# Minibinder interface review: an aspartyl protease from Cyanophyceae

The target was an aspartyl protease from Cyanophyceae.

Target sequence: MRRRTPDNEIGRILTTLTITNRLDEGLASRGVISPEQIRSVTLKNVLVDTGATTLCLPAETIAQLGLELLREVDVATATGIGKARIFQDAKISLLGREGTFECLELPGGQNPLLGVIPLEALGIELDLQNQQLVLLPISPTQTYLTILSVA

Starting binder sequence: HESKMERAIRRADELMLRFLRENGIDEDVEVEMQPAVSYDGSYYVVSYYIEDVNLVVDIQVPAQ

Modelled complex:
Amino acid sequence: MRRRTPDNEIGRILTTLTITNRLDEGLASRGVISPEQIRSVTLKNVLVDTGATTLCLPAETIAQLGLELLREVDVATATGIGKARIFQDAKISLLGREGTFECLELPGGQNPLLGVIPLEALGIELDLQNQQLVLLPISPTQTYLTILSVA
Amino acid sequence: HESKMERAIRRADELMLRFLRENGIDEDVEVEMQPAVSYDGSYYVVSYYIEDVNLVVDIQVPAQ
């Protein structure tokens, strides 16, 4: 295999994030849709950003996933108070950990953001000095994947 | 002089190559790789993204 690492810069960590429509998973598990109908995307260049509160996704990604609108909120922008939409049932997977979160819709042209709420729920911290992610202990009920366990 | 992280990546690479063979994926495939360390330094998780087949593989290895 030919390896490539994310193009991190000083003070920024980028990651690849898998996002799945959790409602689709529930419908598939009940036989309402087939497993092949579960909507999922993998996003590159997701900014791990402790300055953001929530998961933030591009409008096109939210549409592709078919996430349902939950509510509209006021947000502070560079030009004053604007409006943003919050969508529900975004299940994210990162470093063998997963959780389901609300997400804020981004206007176009911005990197997706992984903010404090999902980071704390997954037990992930940033070590910007060493340009790496740090895994905190999480509940024993959170087991995602160990493909191979060799002694 | 190889660091603990570099050793963990080398071991994860060996497991990832086995995964590729067992699943009929070209061993010469390009992958995006990102390591992470546990808080106590006792293990690493190495995440591989294979864009060509849209597959994420996460491999946990003990620190050595």
């Amino acid at each position: 295999m030919r390896r490539r690492t994310p193009d991190n810069e000083i003070g920024r960590i980028l990651t690849t994030l898998t996002i799945t429509n959790r409602l689709d998973e529930g419908l598939a598990s009940r036989g309402v849709i087939s497993p092949e109908q579960i909507r999922s995307v993998t996003l590159k260049n997701v900014l791990v950003d402790t300055g953001a509160t929530t998961l933030c996704l591009p409008a096109e990604t939210i549409a592709q996933l078919g996430l349902e609108l939950l509510r509209e909120v006021d947000v502070a922008t560079a030009t004053g108070i604007g409006k943003a939409r919050i969508f529900q049932d975004a299940k994210i997977s990162l470093l063998g950990r997963e959780g389901t979160f609300e997400c804020l819709e981004l206007p176009g042209g911005q990197n997706p953001l992984l903010g404090v709420i999902p980071l704390e729920a997954l037990g992930i911290e940033l070590d910007l000095q060493n340009q790496q992610l740090v895994l905190l202990p999480i509940s024993p009920t959170q087991t995602y994947l160990t493909i191979l366990s060799v002694a | 002089h190889e660091s603990k992280m570099e050793r963990a990546i080398r071991r994860a690479d060996e497991l990832m190559l086995r995964f590729l063979r067992e699943n009929g994926i070209d061993e010469d495939v390009e992958v995006e790789m990102q390591p992470a360390v546990s808080y106590d330094g006792s293990y690493y998780v190495v995440s591989y993204y294979i864009e060509d087949v849209n597959l994420v593989v996460d491999i946990q290895v003990p620190a050595q």

All structures were computer models, and the effects on binding were predicted from them rather than measured.

## The binder's helix and first strand

Step 1 changed the binder's D to Y at position 13, Y to M at position 39 and Y to W at position 43. Relative to the reference (the best design so far, here the starting one), the predicted interaction was far weaker. Binder D13 had lain against target M1 and formed a salt bridge with target R3. Binder Y39 had rested on target V134 and L136, while binder Y43 only grazed the target. The variant could not be placed reliably. Losing the salt bridge or the aromatic packing may have hurt, but the mutations were not separated.

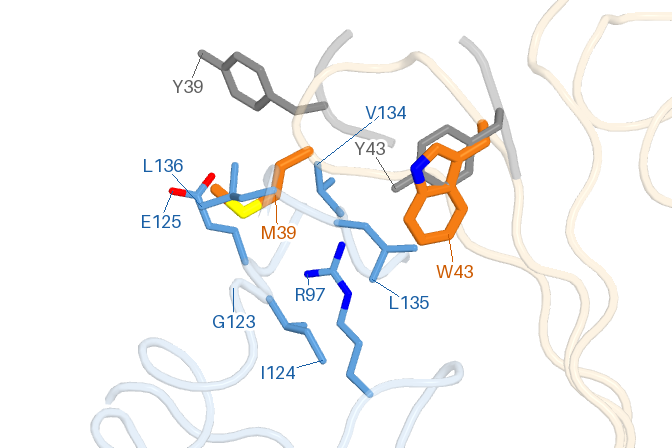
Y to M at position 39 and Y to W at position 43, overlaid on the earlier pose near target R97, V134, L135 and L136, with old side chains gray, new ones orange and target residues blue. Here and below, any dashes link polar atoms that lie close in one sampled model; the description keeps to bonds found in a majority of the models.

Step 2 changed L to V at position 15, R to W at position 18 and E to D at position 32. This binder was predicted to stick to the target far worse than the reference. Its helix residues L15 and R18 had made no lasting target contact, and its E32 had only brushed target R4, T16 and K44. No dependable pose emerged, and these sparse contacts did not explain the loss.

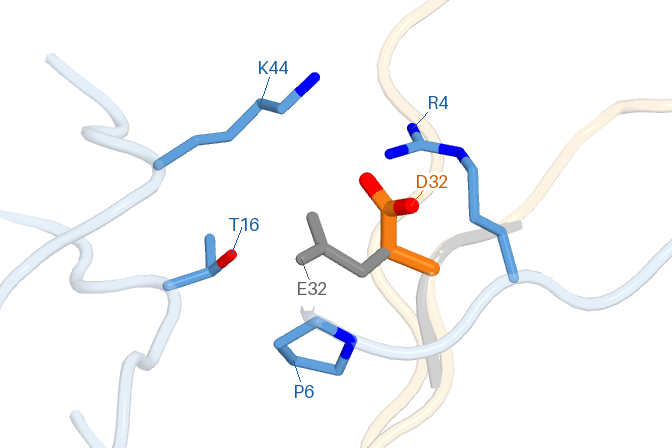
E to D at position 32, overlaid on the earlier pose near target R4, P6, T16 and K44.

Step 3 changed only E to Y at position 32. The variant was a far weaker predicted binder than the reference, and its placement was uncertain. With target R4 and K44 nearby, a bulky neutral ring probably suited this site less than a carboxylate did.

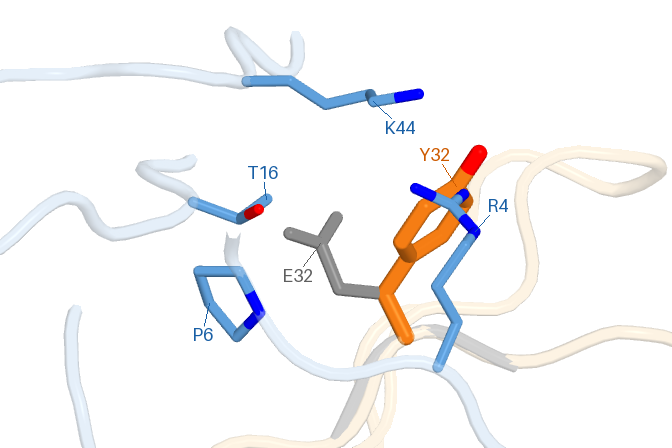
E to Y at position 32, overlaid on the earlier pose near target R4, P6, T16 and K44.

Step 4 changed F to V at position 19 and V to R at position 29. With these mutations, the modelled association seemed to deteriorate sharply. Binder F19 had touched target I147, and binder V29 had shared a backbone hydrogen bond with target R2. The variant had no trustworthy pose, so reduced hydrophobic contact and repulsion between the new arginine and target R2 remained only possible causes.

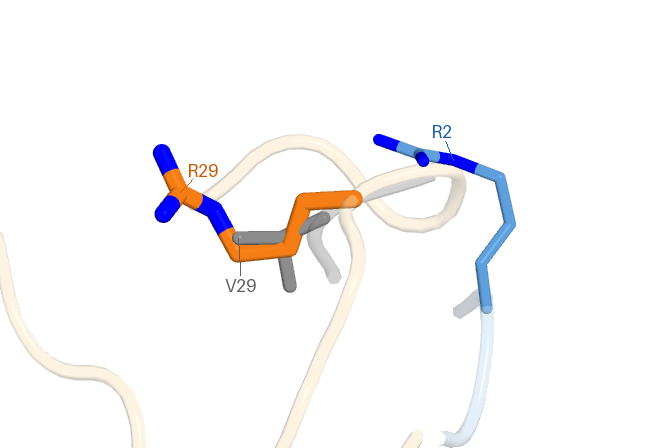
V to R at position 29, overlaid on the earlier pose beside target R2.

## The binder's sheet and its edge

Step 5 changed D to N at position 58. The predicted association was strongly disfavored relative to the reference. Binder D58, in the third strand, had sat against target L95 and G96 and hydrogen-bonded to the G96 backbone. Asparagine removed the charge with little change in size, yet the variant could not be positioned with confidence. The contacts did not account for so large an effect.

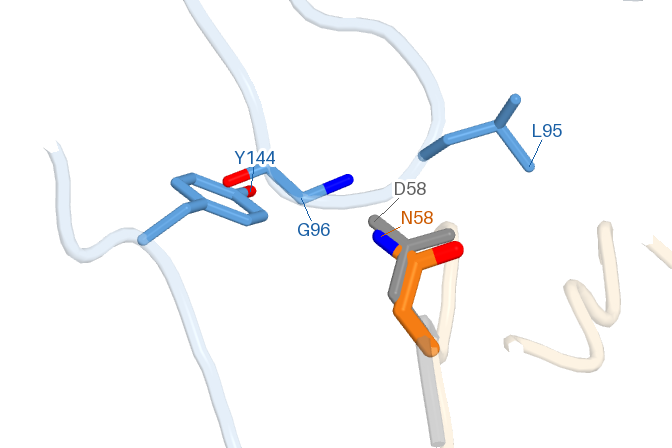
D to N at position 58, overlaid on the earlier pose near target L95, G96 and Y144.

Step 6 changed S to A at position 38 and L to K at position 55. Relative to the reference, the pair made the predicted interaction stronger. Binder position 38, in the first strand, skimmed target V134 and L135 before and after, and position 55, in the third, had no stable target contact. Binder F19 also lost its contact with target I147. Nothing at the interface explained the gain. Both mutations were carried forward in the new reference.

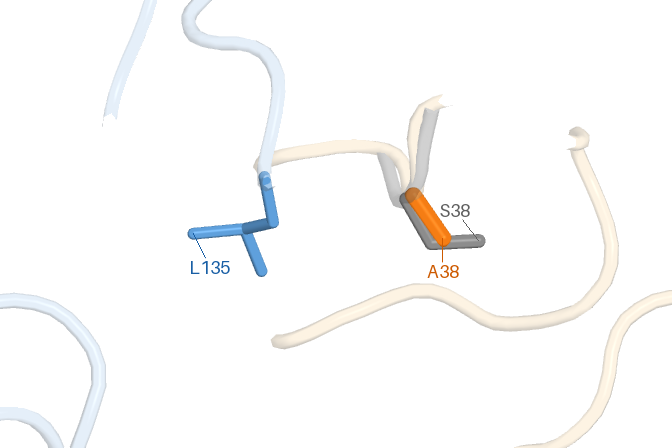
S to A at position 38, beside target L135.

Step 7 changed E to V at position 27 and V to D at position 31. The resulting binder was expected to stick far worse than the reference. Binder E27 had made a backbone hydrogen bond with target M1. Binder V31 had paired with the backbone of target R2 and R4 while nestling against M1 and R3. No reliable pose was found. Aspartate is a poor strand former and costly to bury, so it may have disrupted that pairing, although position 27 could also have contributed.

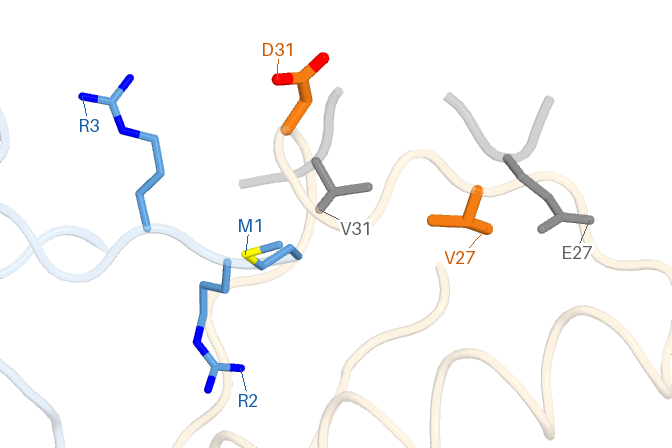
V to D at position 31 and E to V at position 27, with target M1, R2 and R3.

## The binder's N-terminus and helix

Step 8 changed H to N at position 1. This variant was a stronger predicted binder than the reference and replaced it. Neither residue at the binder's terminus made sustained contact with the target, so the gain belonged to this mutation but had no visible cause at the interface.

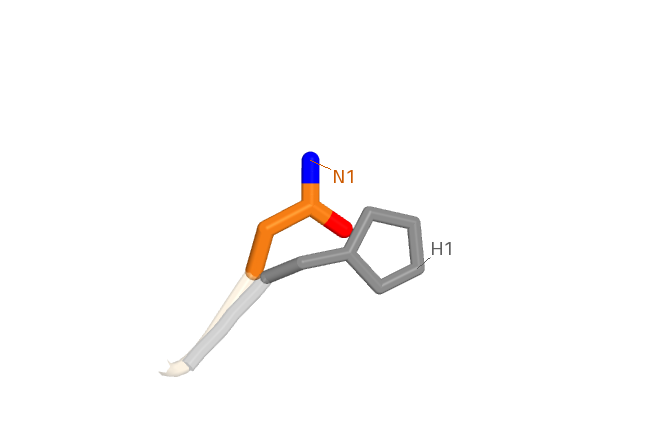
H to N at position 1, with no target residue near enough to draw.

Step 9 changed M to Q at position 5, L to V at position 17 and Y to F at position 43. The computed association seemed to deteriorate, and the reference stood. Binder position 5 still grazed target Q132, and binder V17 still met target M1. Binder F43 kept a faint contact with target L135 but lost the one with R97. The shorter valine may have covered M1 less well or weakened the helix, though its effect was not isolated.

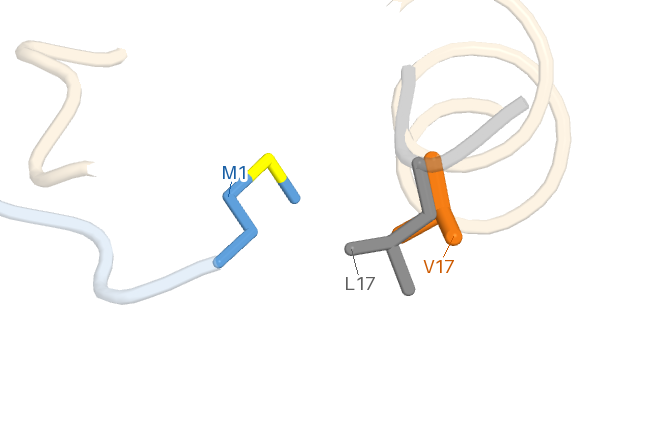
L to V at position 17, beside target M1.

## Polar contacts around the target's N-terminal region

Step 10 changed Q to L at position 34. For this binder, the predicted association was heavily disfavored relative to the reference. Binder Q34, in the first strand, had lain against target P6 and T15, with hydrogen bonds to T15 and the backbone of L14. The variant had no convincing pose. Leucine's side chain cannot form hydrogen bonds, which suggested that this site needed the polar amide as well as its bulk.

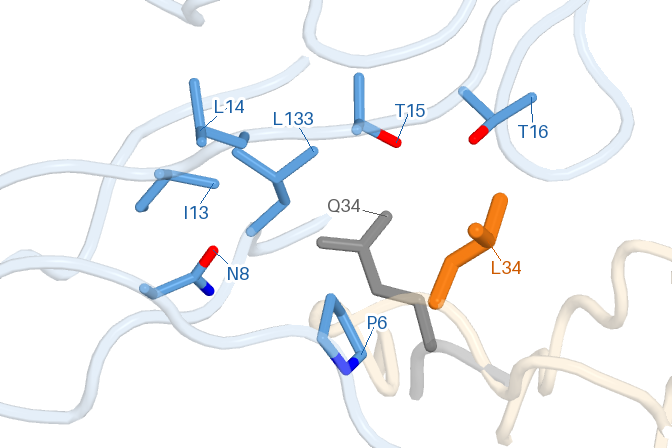
Q to L at position 34, among target P6, I13, L14 and T15.

Step 11 changed D to S at position 13, E to N at position 30 and Y to N at position 43. Together they made the predicted interaction far weaker than that of the reference. Binder D13 and E30 had formed salt bridges with target R3 and R4, respectively, whereas binder Y43 had scarcely reached the target. The new pose was unresolved. Removing acids beside the target's arginines was a plausible cause, although here, as in steps 1 and 9, Y43 was also replaced.

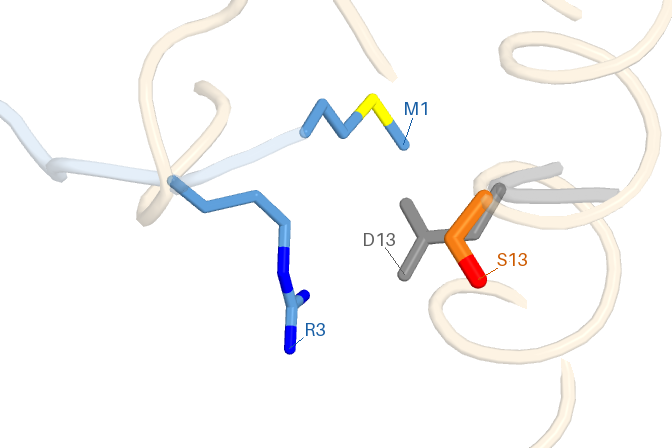
D to S at position 13, overlaid on the earlier pose near target M1 and R3.

Step 12 changed D to E at position 28 and E to R at position 51. The binder bearing them was predicted to stick worse than the reference. Binder E28 kept the backbone hydrogen bond to target R2 but lost the salt bridge that D28 had made. Binder E51 had paired with target K44, whereas R51 put a positive charge near target R4. Both loop mutations appeared to worsen the charge match, and neither was kept.

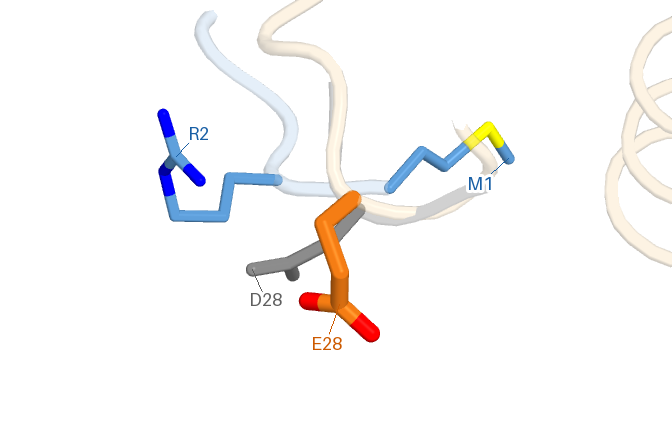
D to E at position 28 near target M1 and R2, with the old binder overlaid on the new pose.

Step 13 changed M to E at position 5, E to D at position 32 and Y to F at position 49. The variant was computed to be a stronger binder than the reference, and all three mutations were carried forward. Binder E5 gained a hydrogen bond to target Q132. Binder E32 had by then been hydrogen-bonded to target T16 and paired with K44. D32 gave up the T16 bond, kept K44, and added packing and a salt bridge with target R4. Binder F49 covered target T16, T42 and K44 as tyrosine had.

Elsewhere, binder E51 gained a salt bridge with target R4, and binder N54 lost its hydrogen bond to target T42. Fuller charge pairing around R4 may have helped, but no single mutation could be credited. D32 had also been part of the large loss in step 2, so its companions or the surrounding sequence apparently mattered.

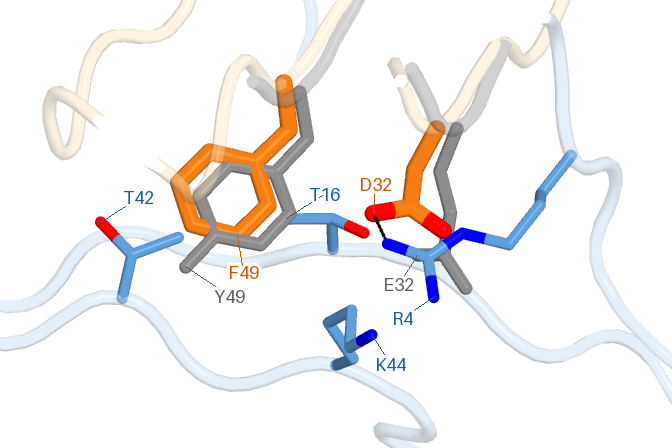
Y to F at position 49 and E to D at position 32, with target R4, T16, T42 and K44.

## Strand pairing and the patch around target L95

Step 14 changed V to A at position 31 and V to K at position 37. With this pair, the predicted association seemed to deteriorate. Both first-strand positions kept their backbone hydrogen bonds, and binder K37 still touched target Q132, but binder A31 no longer reached the side chains of target M1 and R3. Binder D28, D32 and Q34 also lost some contact with target R2, R4 and P6, respectively. New contacts from binder P35 to target Q132 and binder Y43 to target L135 evidently did not compensate. With step 7, this suggested that position 31 needed hydrophobic bulk, though neither step tested it alone.

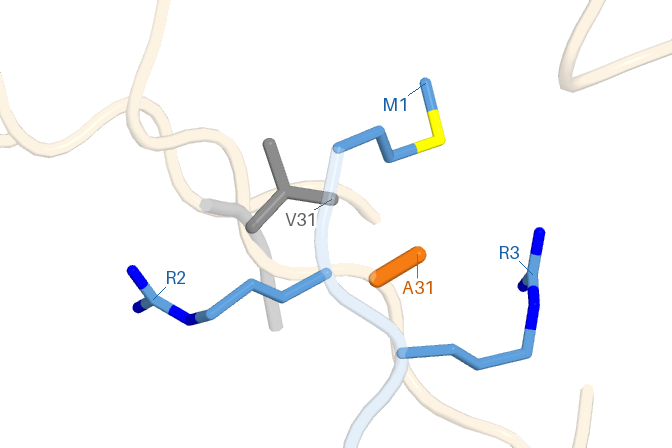
V to A at position 31 near target M1, R2 and R3, with the old binder overlaid on the new pose.

Step 15 again changed D to N at position 58. The predicted association was about on par with the reference, which was retained. Binder N58 stayed against target L95 and G96 without the hydrogen bond to the G96 backbone, so that bond appeared dispensable here. The contrast with step 5 suggested that this mutation's effect depended on the rest of the binder.

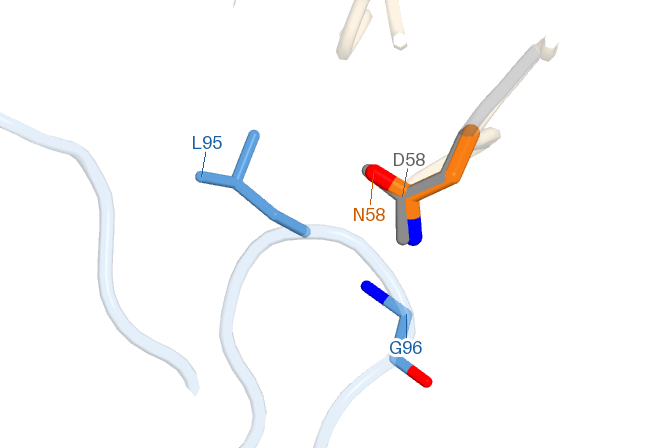
D to N at position 58, beside target L95 and G96.

Step 16 changed E to P at position 27 and S to I at position 47. Relative to the reference, these mutations made the modelled interaction weaker. Binder P27 preserved the backbone bond to target M1, and binder I47, in the second strand, settled against target L95, which serine had hardly reached. However, binder E5 lost its hydrogen bond to target Q132, binder D28 its salt bridge with target R2, and binder A36 its packing with target L135. A stiffer loop or a bulkier sheet residue may have shifted the overall fit.

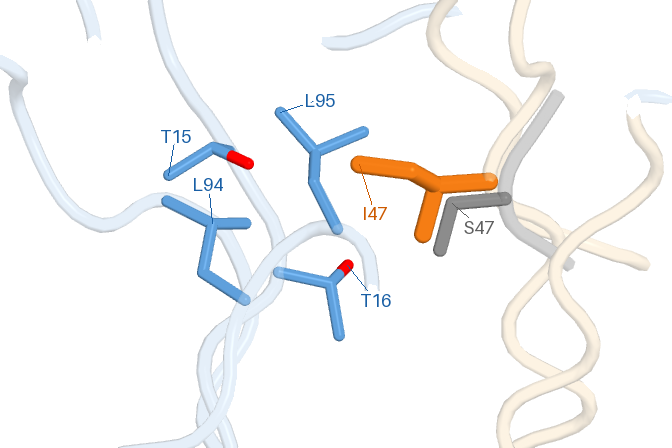
S to I at position 47, with target T15, T16, L94 and L95.

Step 17 changed L to K at position 15 and D to N at position 58. This binder was predicted to stick better than the reference, and both mutations were kept. Binder N58 again lay against target L95 and G96 without the hydrogen bond, while binder position 15 had no steady contact before or after. Since N58 alone had been neutral on the same reference, the gain pointed to K15, at least alongside N58. The contacts did not explain it, though lysine may have suited an exposed helix face better than leucine.

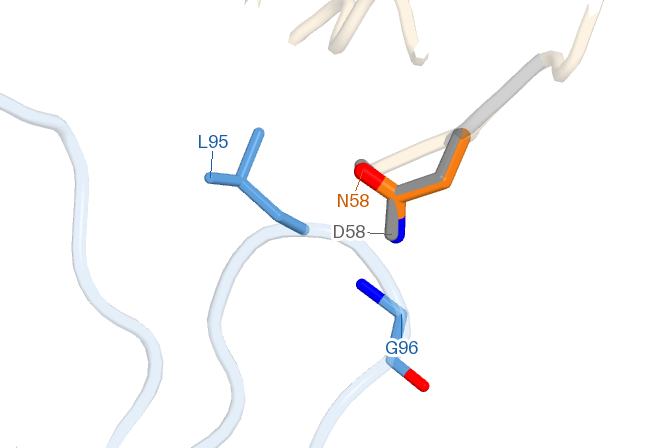
D to N at position 58, with target L95 and G96.

## The whole interface

The design from step 17 was the best overall, with a confidently modelled interface and far better predicted binding than the start. It carried N1, E5, K15, D32, A38, F49, K55 and N58.

Final binder sequence: NESKEERAIRRADEKMLRFLRENGIDEDVEVDMQPAVAYDGSYYVVSYFIEDVNKVVNIQVPAQ

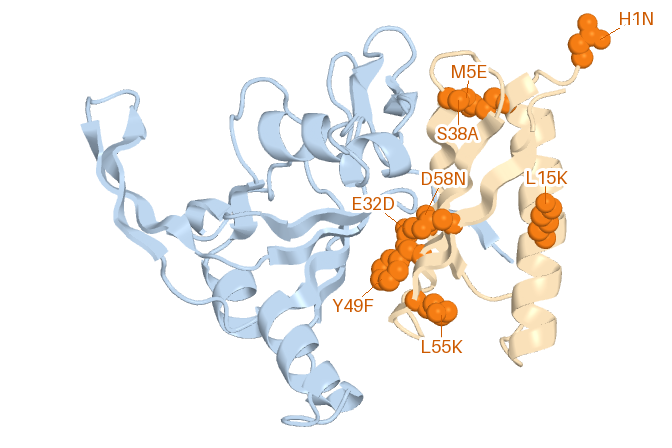
The final complex, with the target pale blue, the binder pale orange and side chains that differ from the start as orange spheres.

The predictions favored a binder whose backbone paired with two target segments: binder positions 27, 29, 31 and 33 with target M1 to R4, and positions 37 and 39 with target L133 and L135. They also favored acids facing the target's basic residues, with binder D28 at target R2, D13 at R3, E30 at R4, and D32 and E51 at both R4 and K44.

The preferred models surrounded target M1 with the binder's hydrophobic M16, L17, L20, V31 and Y48, and covered target L95 and L135 with the binder's small nonpolar A36 and V45. Aromatic rings at binder positions 39 and 49 added packing, and binder Q34 supplied hydrogen bonds to target L14 and T15. Position 58 accepted asparagine only in the later designs.

The clearest things to avoid were tyrosine at binder position 32 and leucine at 34, each tested alone. Combined mutations also argued against removing the interface acids, placing arginine at 29 or 51, and shrinking or charging V31. Several predicted gains involved positions with little or no target contact, and these offered less guidance about the target's chemistry.